# Side-chain recognition between a minibinder and an SsgA family regulator

A tryptophan sits in a loop at the binding site of this target, an SsgA family sporulation and cell division regulator from *Nocardioides*. The rest of the site combines strands bearing hydrophobic side chains with loops carrying several charges.

Target sequence: MLNDGESRSTSQQIDHQISQDIVLRCVDADGRTMALTTTFGYAPSDPFAVTATFRTAWREVVWTFARELLSQGQNEPAGDGDVHIWPCLDAEGRAIVIIELASPDGELLVQAPARDVSAFLGRTHALVPNGTESAHIDVDDLIDQLLAI

The binder is a 71-residue minibinder with three helices.

Starting sequence: SFTLEDAMDAFTTALVGRLEEKEDEGMDNEEIYENAVEDLREQFEGFKDTDPEYDRLFNEYKREIYEEFLG

Co-folded model of the target and the binder:
């Protein structure tokens, strides 16, 4: 098994070039919110993706979704498969970004402060500008594959 | 991919945080537990007939909440 081992990478925090704690508000069926502390992560080694990580007593839950989806969703409704993101105001009139995970297997709705999302994305774009992501893929390996005809 | 287990994990994590806040405010722990189980059920009951793991997961997270506050 190439990648079977959850070998407990001792570099789990170091693997994310950008790491930012963001308090989400999970929305229950009655529309009430509950704080959910997460860590958003970005690394140039996976340049098109962002992660949101939660720790429970027994496991670590990692959500991975497209950086571009989050970037589009902070300005206008955007969707890709089971993930939908759009800007909104909360009940106090504060700017938020709604992230909806809705699939046949599960449904969750969270609110992120728009300022925190914008700050996180800004940091990721400073590190890997939009449109330059491909430069962070293993270029030597790709070149070797193309030349090995 | 996003699974029922992932969704229940995130929701229960947030719910436990809310329960701790209610406990600190002096609400009865048995009442807190019963309200939390109902919140969990209401959120995910739509998957009861479509996800074969539903009953196992629901009972697992129900037990986790119980042990945290009443166990």
């Amino acid at each position: 098994m190439l990648n079977d081992g959850e070998s407990r990478s001792t570099s789990q925090q170091i693997d994310h070039q950008i790491s930012q704690d963001i308090v989400l508000r999970c929305v229950d069926a009655d529309g009430r919110t509950m704080a959910l502390t997460t860590t958003f992560g970005y690394a140039p080694s996976d340049p098109f993706a962002v992660t949101a990580t939660f720790r429970t007593a027994w496991r670590e839950v990692v959500w991975t979704f497209a950086r571009e989806l989050l970037s589009q969703g902070q300005n206008e409704p955007a969707g890709d498969g089971d993930v939908h993101i759009w800007p909104c105001l909360d009940a106090e009139g504060r700017a938020i970004v709604i992230i909806e995970l809705a699939s046949p297997d599960g449904e969750l709705l969270v609110q992120a402060p728009a300022r925190d999302v914008s700050a996180f994305l800004g940091r990721t774009h400073a590190l890997v500008p939009n449109g330059t992501e491909s430069a962070h893929i293993d270029v030597d390996d790709l070149i070797d594959q193309l030349l090995a005809i | 991919s996003f699974t029922l287990e992932d969704a229940m994990d995130a929701f229960t994590t947030a719910l436990v945080g809310r329960l701790e806040e209610k406990e600190d405010e002096g609400m009865d722990n048995e009442e807190i537990y019963e309200n939390a189980v109902e919140d969990l059920r209401e959120q995910f009951e739509g998957f009861k007939d479509t996800d074969p793991e539903y009953d196992r997961l629901f009972n697992e997270y129900k037990r986790e909440i119980y042990e945290e506050f009443l166990g």

Every structure here is predicted, and every binding outcome is inferred from those models without experimental measurement. Each mutant is compared with the template, meaning the best design up to that point.

## 1. F11W

The swap F11W, in binder helix 1, decreases predicted affinity. F11 lies against target C26, D28, M34 and L108, whereas tryptophan keeps only D28 and M34. The salt bridge from binder D39 to target R32 also disappears. The larger ring probably cannot settle into the same space, and the template retains F11.

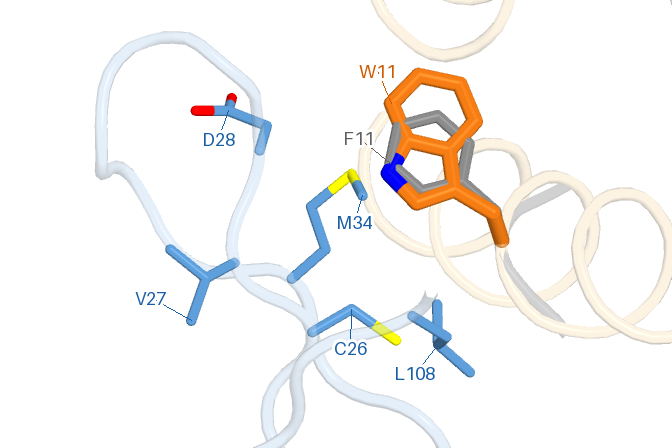
F11W beside target C26, D28, M34 and L108, with the old side chain in gray, the new one in orange and target residues in blue. Throughout, dashed lines are the polar contacts of just the one model drawn; the text goes by what most predictions agree on, which may be fewer bonds.

## 2. E42K

With E42K in helix 2, predicted affinity increases. The glutamate places a negative charge near target D30, while lysine forms a salt bridge with that aspartate. Turning repulsion into attraction is the likely source of the gain. This mutant becomes the template.

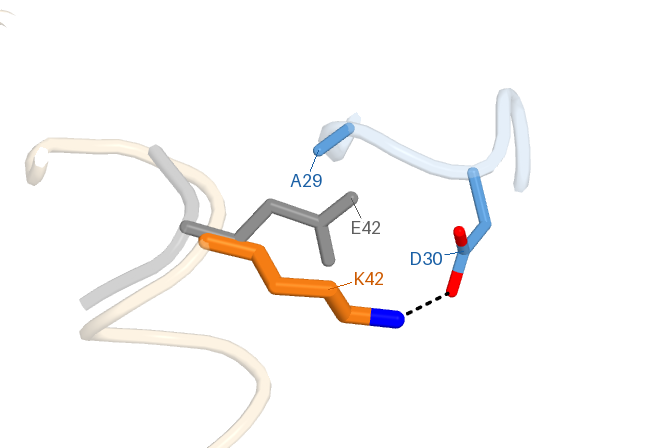
E42K near target A29 and D30.

## 3. K42N

K42N is predicted to destabilize the complex. The shorter, neutral asparagine loses the salt bridge to target D30 and only grazes A29. This suggests that lysine contributes an attraction of its own, beyond removing an unfavorable charge. K42 stays.

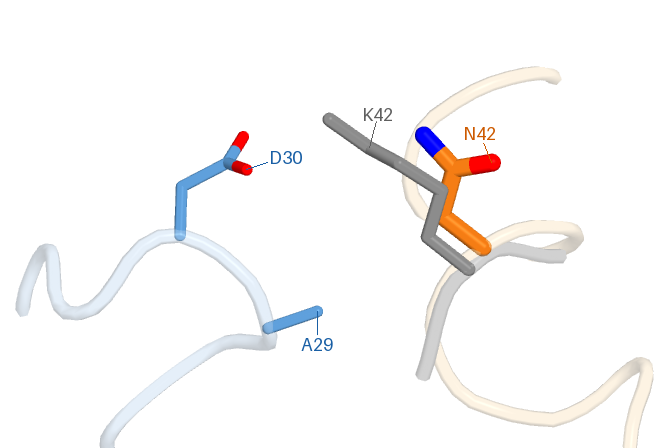
K42N near target A29 and D30.

## 4. F2V

The swap F2V, in the binder's N-terminal loop, sharply decreases predicted affinity. Phenylalanine reaches target W63, L101, G106, E107 and L108, but valine touches only L101. Binder A14 also trades target L36 for C26. Valine, though hydrophobic, appears too short to cover this patch, and the template is unchanged.

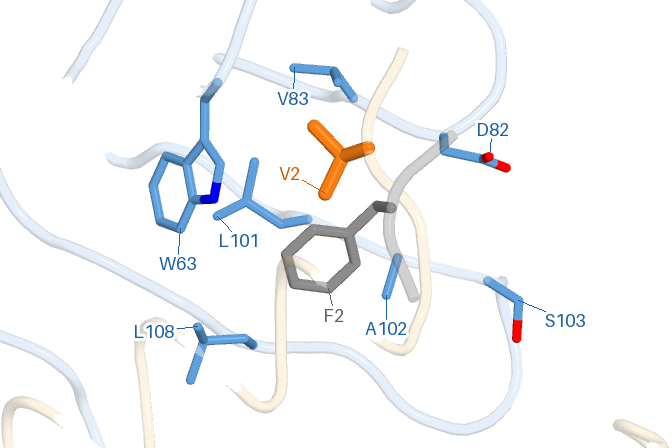
F2V among target W63, L101, S103 and L108.

## 5. F11Y

F11Y is predicted to destabilize the complex greatly. Like tryptophan, tyrosine keeps target D28 and M34 while losing C26 and L108. Its only addition is a hydroxyl, which may lack room or be costly to strip of water in these largely nonpolar surroundings. The template keeps phenylalanine.

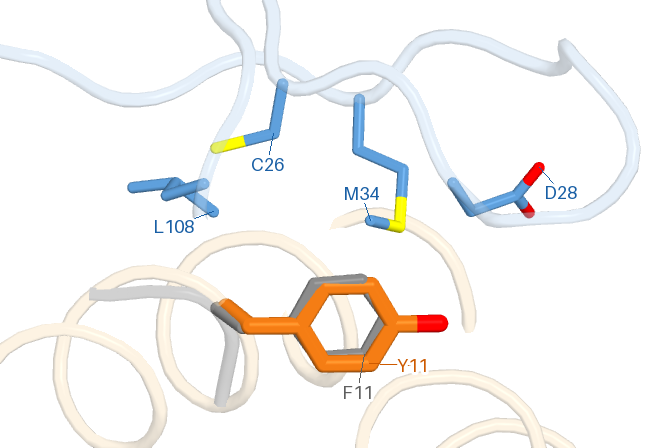
F11Y with target C26, D28, M34 and L108.

## 6. E5K and Q43E

When E5K in helix 1 is paired with Q43E in helix 2, predicted affinity decreases. Binder E5 rests against target R59, so lysine brings positive charges together. At position 43, glutamine and glutamate both hydrogen-bond to the backbone of target A29. Repulsion from R59 is a plausible cost, as is added negative charge near an acidic stretch of the target, but the effects cannot be separated. Neither swap is kept.

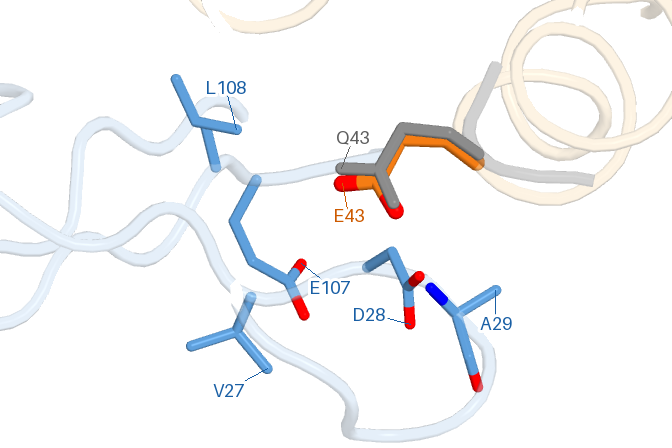
Q43E near target D28, A29, E107 and L108.

## 7. A10I

A10I, in helix 1, is predicted to stabilize the complex. In the template, alanine makes only glancing contact with target L36, F54 and L108. Isoleucine fits snugly against these and reaches V61 as well. Its branched hydrocarbon probably fills space that alanine leaves open over the hydrophobic strands. I10 joins the template.

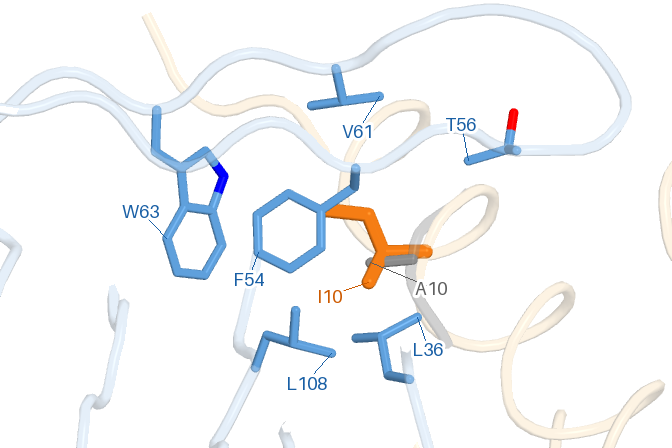
A10I among target L36, F54, V61 and L108.

## 8. D9E and R18F

Together, the helix 1 swaps D9E and R18F decrease predicted affinity. Position 9 gives up its salt bridge to target R59, although glutamate hydrogen-bonds to T56 and touches W58 and V61. Phenylalanine at 18 preserves contact with target M34 but cannot replace arginine's salt bridge to D28. Binder I10 also loses target L36. Either swap could be responsible, and both are set aside.

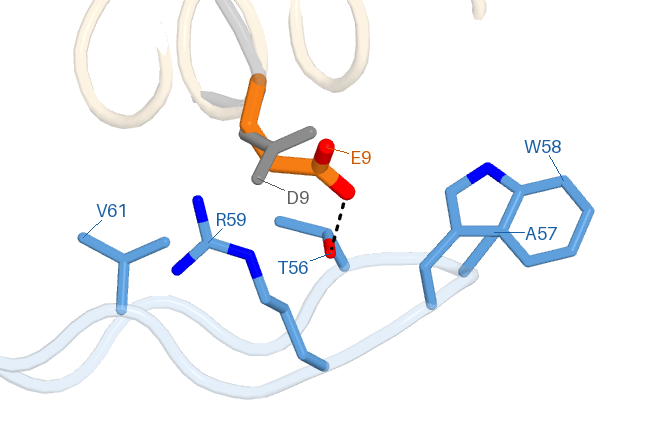
D9E beside target T56, W58, R59 and V61.

## 9. F2L and V16F

The mutant carrying F2L and V16F is predicted to stabilize the complex. Leucine at 2 keeps target L101, E107 and L108, loses W63 and G106, and adds a hydrogen bond from its backbone to S103.

In helix 1, V16 has no consistent partner, whereas phenylalanine reaches target A57 and W58, whose broad indole suits an aromatic neighbor. Binder D9 now touches W58 too, and binder T13 hydrogen-bonds to the A57 backbone. This comparison alone cannot divide the credit, and both swaps enter the template.

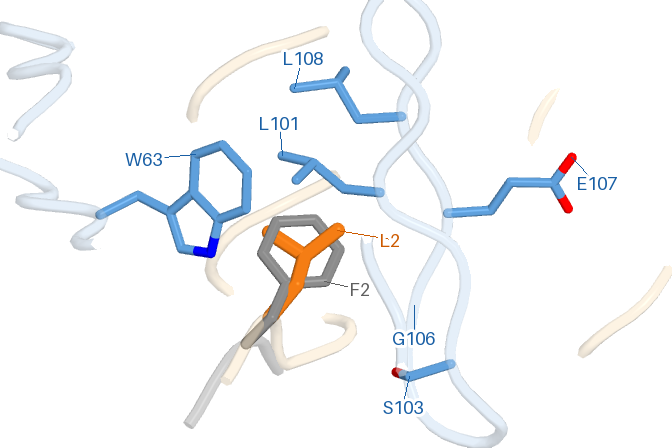
F2L with target W63, L101, S103, E107 and L108.

## 10. L2F

Reversing one swap with L2F leaves predicted affinity essentially unchanged. Phenylalanine regains target W63 and G106 and gives up the hydrogen bond to S103. Since either residue serves here, V16F probably accounts for the preceding gain. Both reach target L108, which valine at position 2 does not. L2 remains.

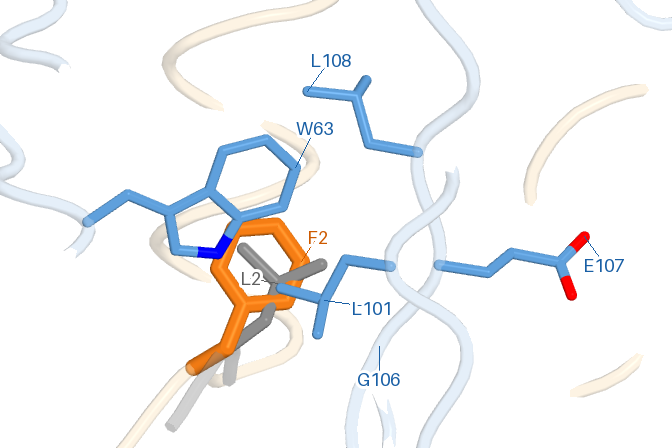
L2F among target W63, L101, G106, E107 and L108.

## 11. R18L

With R18L, predicted affinity decreases. Leucine maintains the contact with target M34 and removes a positive charge near R32, but it forfeits the salt bridge to D28. That ion pair seems worth more than the neighboring repulsion costs, so the template keeps arginine.

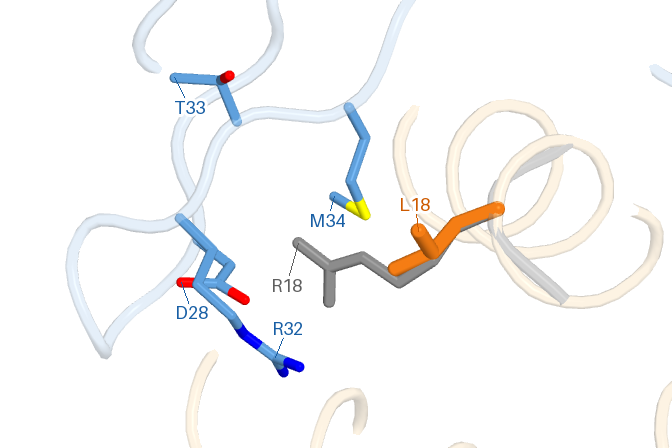
R18L near target D28, R32 and M34.

## 12. E64K

E64K, in helix 3, has no clear effect on predicted affinity. Glutamate both touches target W58 and hydrogen-bonds to it, while lysine retains only the packing. Binder D9 gains a hydrogen bond to target T56 and packing against R59. The lost bond may be minor or offset by these adjustments. E64 is retained.

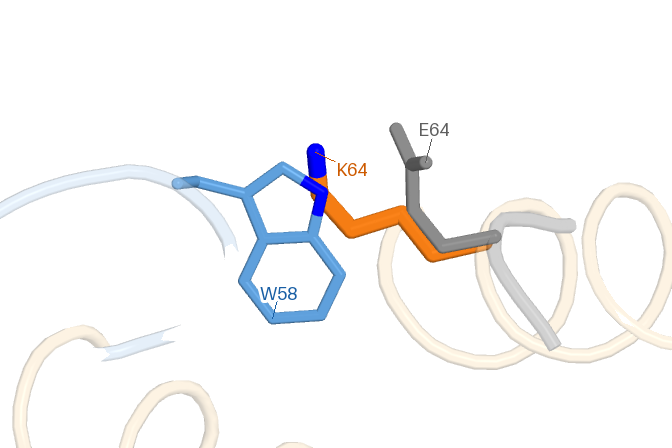
E64K beside target W58.

## 13. L2F and I10W

Combining L2F with I10W is predicted to destabilize the complex severely. Position 2 again trades its bond to target S103 for W63 and G106, this time also losing E107. Tryptophan at 10 drops target V61 but adds L24, C26, W63 and V110. Further along the helix, binder A14 loses target L36, which binder T13 picks up, and binder F16 loses target A57.

Because L2F alone is neutral, I10W is the likely cause. The bulky ring may displace helix 1, so touching more residues need not mean a better fit. The template stands.

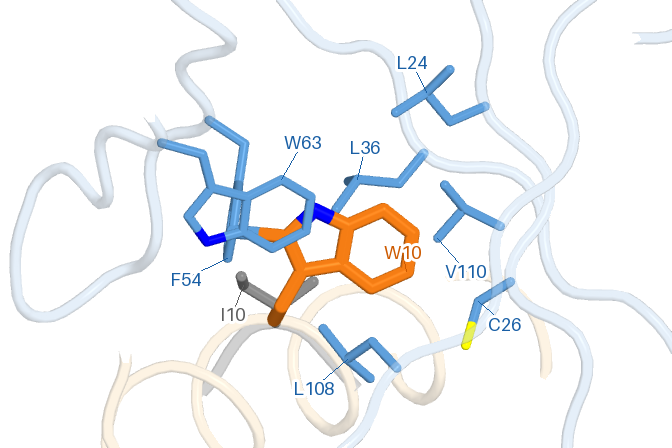
I10W among target L24, C26, L36, F54, W63, L108 and V110.

## 14. F47Y

After F47Y in helix 2, predicted affinity holds steady. Both rings lie along target D105 and G106, and tyrosine replaces packing against E107 with a hydrogen bond to its backbone. Such a bond may gain little when its partners could otherwise bond to water. The swap is not carried forward.

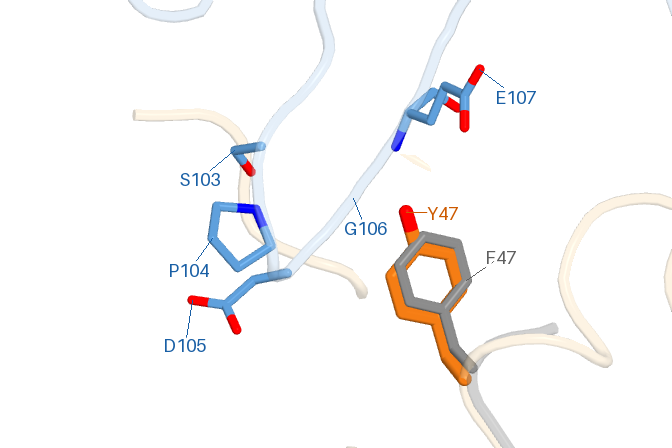
F47Y along target S103, P104, D105, G106 and E107.

## 15. R18Y

R18Y decreases predicted affinity. Tyrosine leans on target R32 and M34, but the salt bridge to D28 is gone. An aromatic side chain thus falls short much as leucine does, supporting the inference that charge matters at this position. R18 stays.

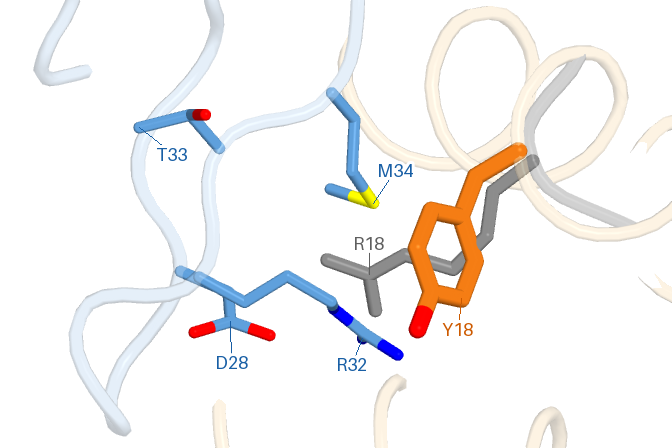
R18Y with target D28, R32 and M34.

## 16. T3G

T3G, in the N-terminal loop, is predicted neither to stabilize nor to destabilize the complex appreciably. Threonine and glycine both merely brush target D105 and G106, suggesting that the side chain contributes little. New contacts from binder Q43 to the target E107 backbone and from binder F47 to target P104 bring no evident benefit. The template keeps T3.

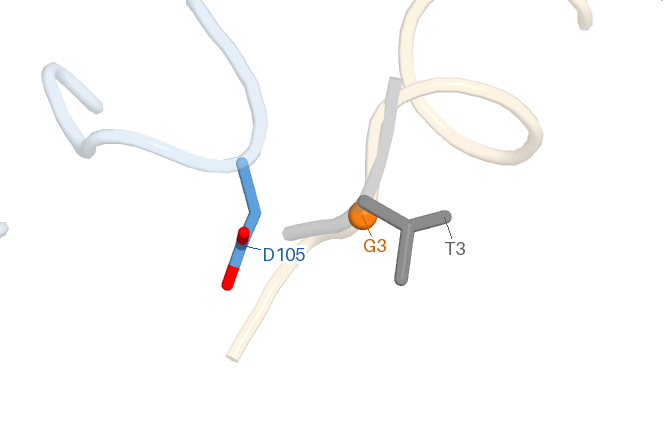
T3G near target D105.

## 17. D9V

The D9V mutant shows about the same predicted affinity as the template. Valine stays against target T56 and W58 but loses the salt bridge to R59, and binder T13 and F16 release target A57. New packing of binder L2, T13 and F47 against target W63, L36 and P104, respectively, may compensate. D9 is kept, although its salt bridge appears dispensable.

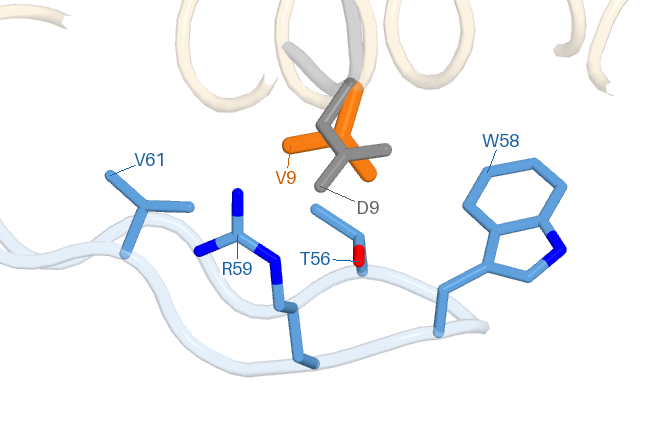
D9V beside target T56, W58, R59 and V61.

## 18. F47K

F47K makes little difference to predicted affinity. Lysine keeps target G106 and exchanges the ring's contacts with D105 and E107 for hydrogen bonds to the backbone of S103 and P104. Binder A7 also meets target L108. Polar contacts seem able to substitute for packing along this loop. F47 remains in the template.

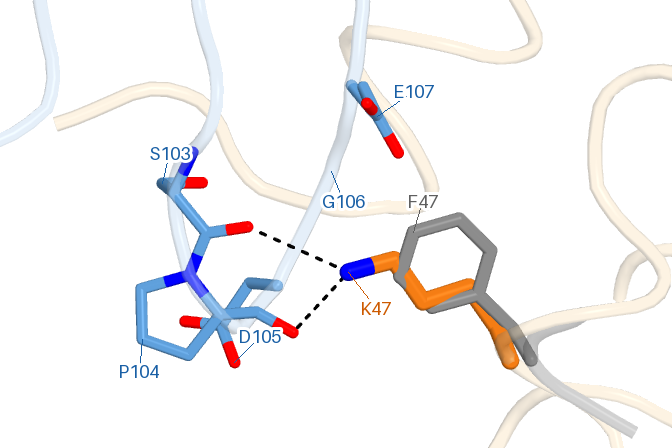
F47K along target S103, P104, D105, G106 and E107.

## The resulting design and what the target favors

The best design is mutant 9, which differs from the start by F2L, A10I, V16F and E42K. Its predicted affinity is far higher than that of the starting design, and its interface is modelled with confidence.

Final sequence: SLTLEDAMDIFTTALFGRLEEKEDEGMDNEEIYENAVEDLRKQFEGFKDTDPEYDRLFNEYKREIYEEFLG

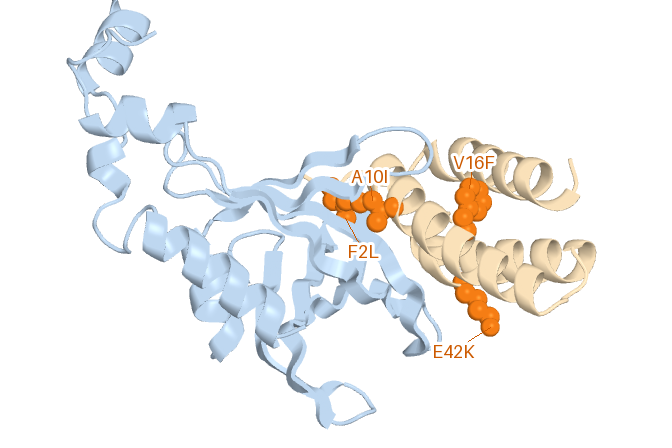
The whole final complex, with the target in pale blue, the binder in pale orange and the side chains that differ from the start as orange spheres.

The predictions favor a binder whose first helix lays well-sized hydrophobic side chains across the target's strands. Isoleucine suits binder position 10, against target L36, F54, V61 and L108, where alanine seems too small and tryptophan too large. Position 11 prefers phenylalanine to tyrosine or tryptophan. Ahead of the helix, position 2 accepts leucine or phenylalanine but fares badly with valine. Phenylalanine at 16 appears to extend the interface usefully over target A57 and W58.

Around this core, the models favor positive charges facing the target's aspartates, with binder R18 at D28 and binder K42 at D30. Binder positions 3, 9, 47 and 64 tolerate the single swaps tried. The changes to avoid, by these predictions, are shortening position 2 to valine, overfilling positions 10 and 11, and removing the positive charge from 18 or 42.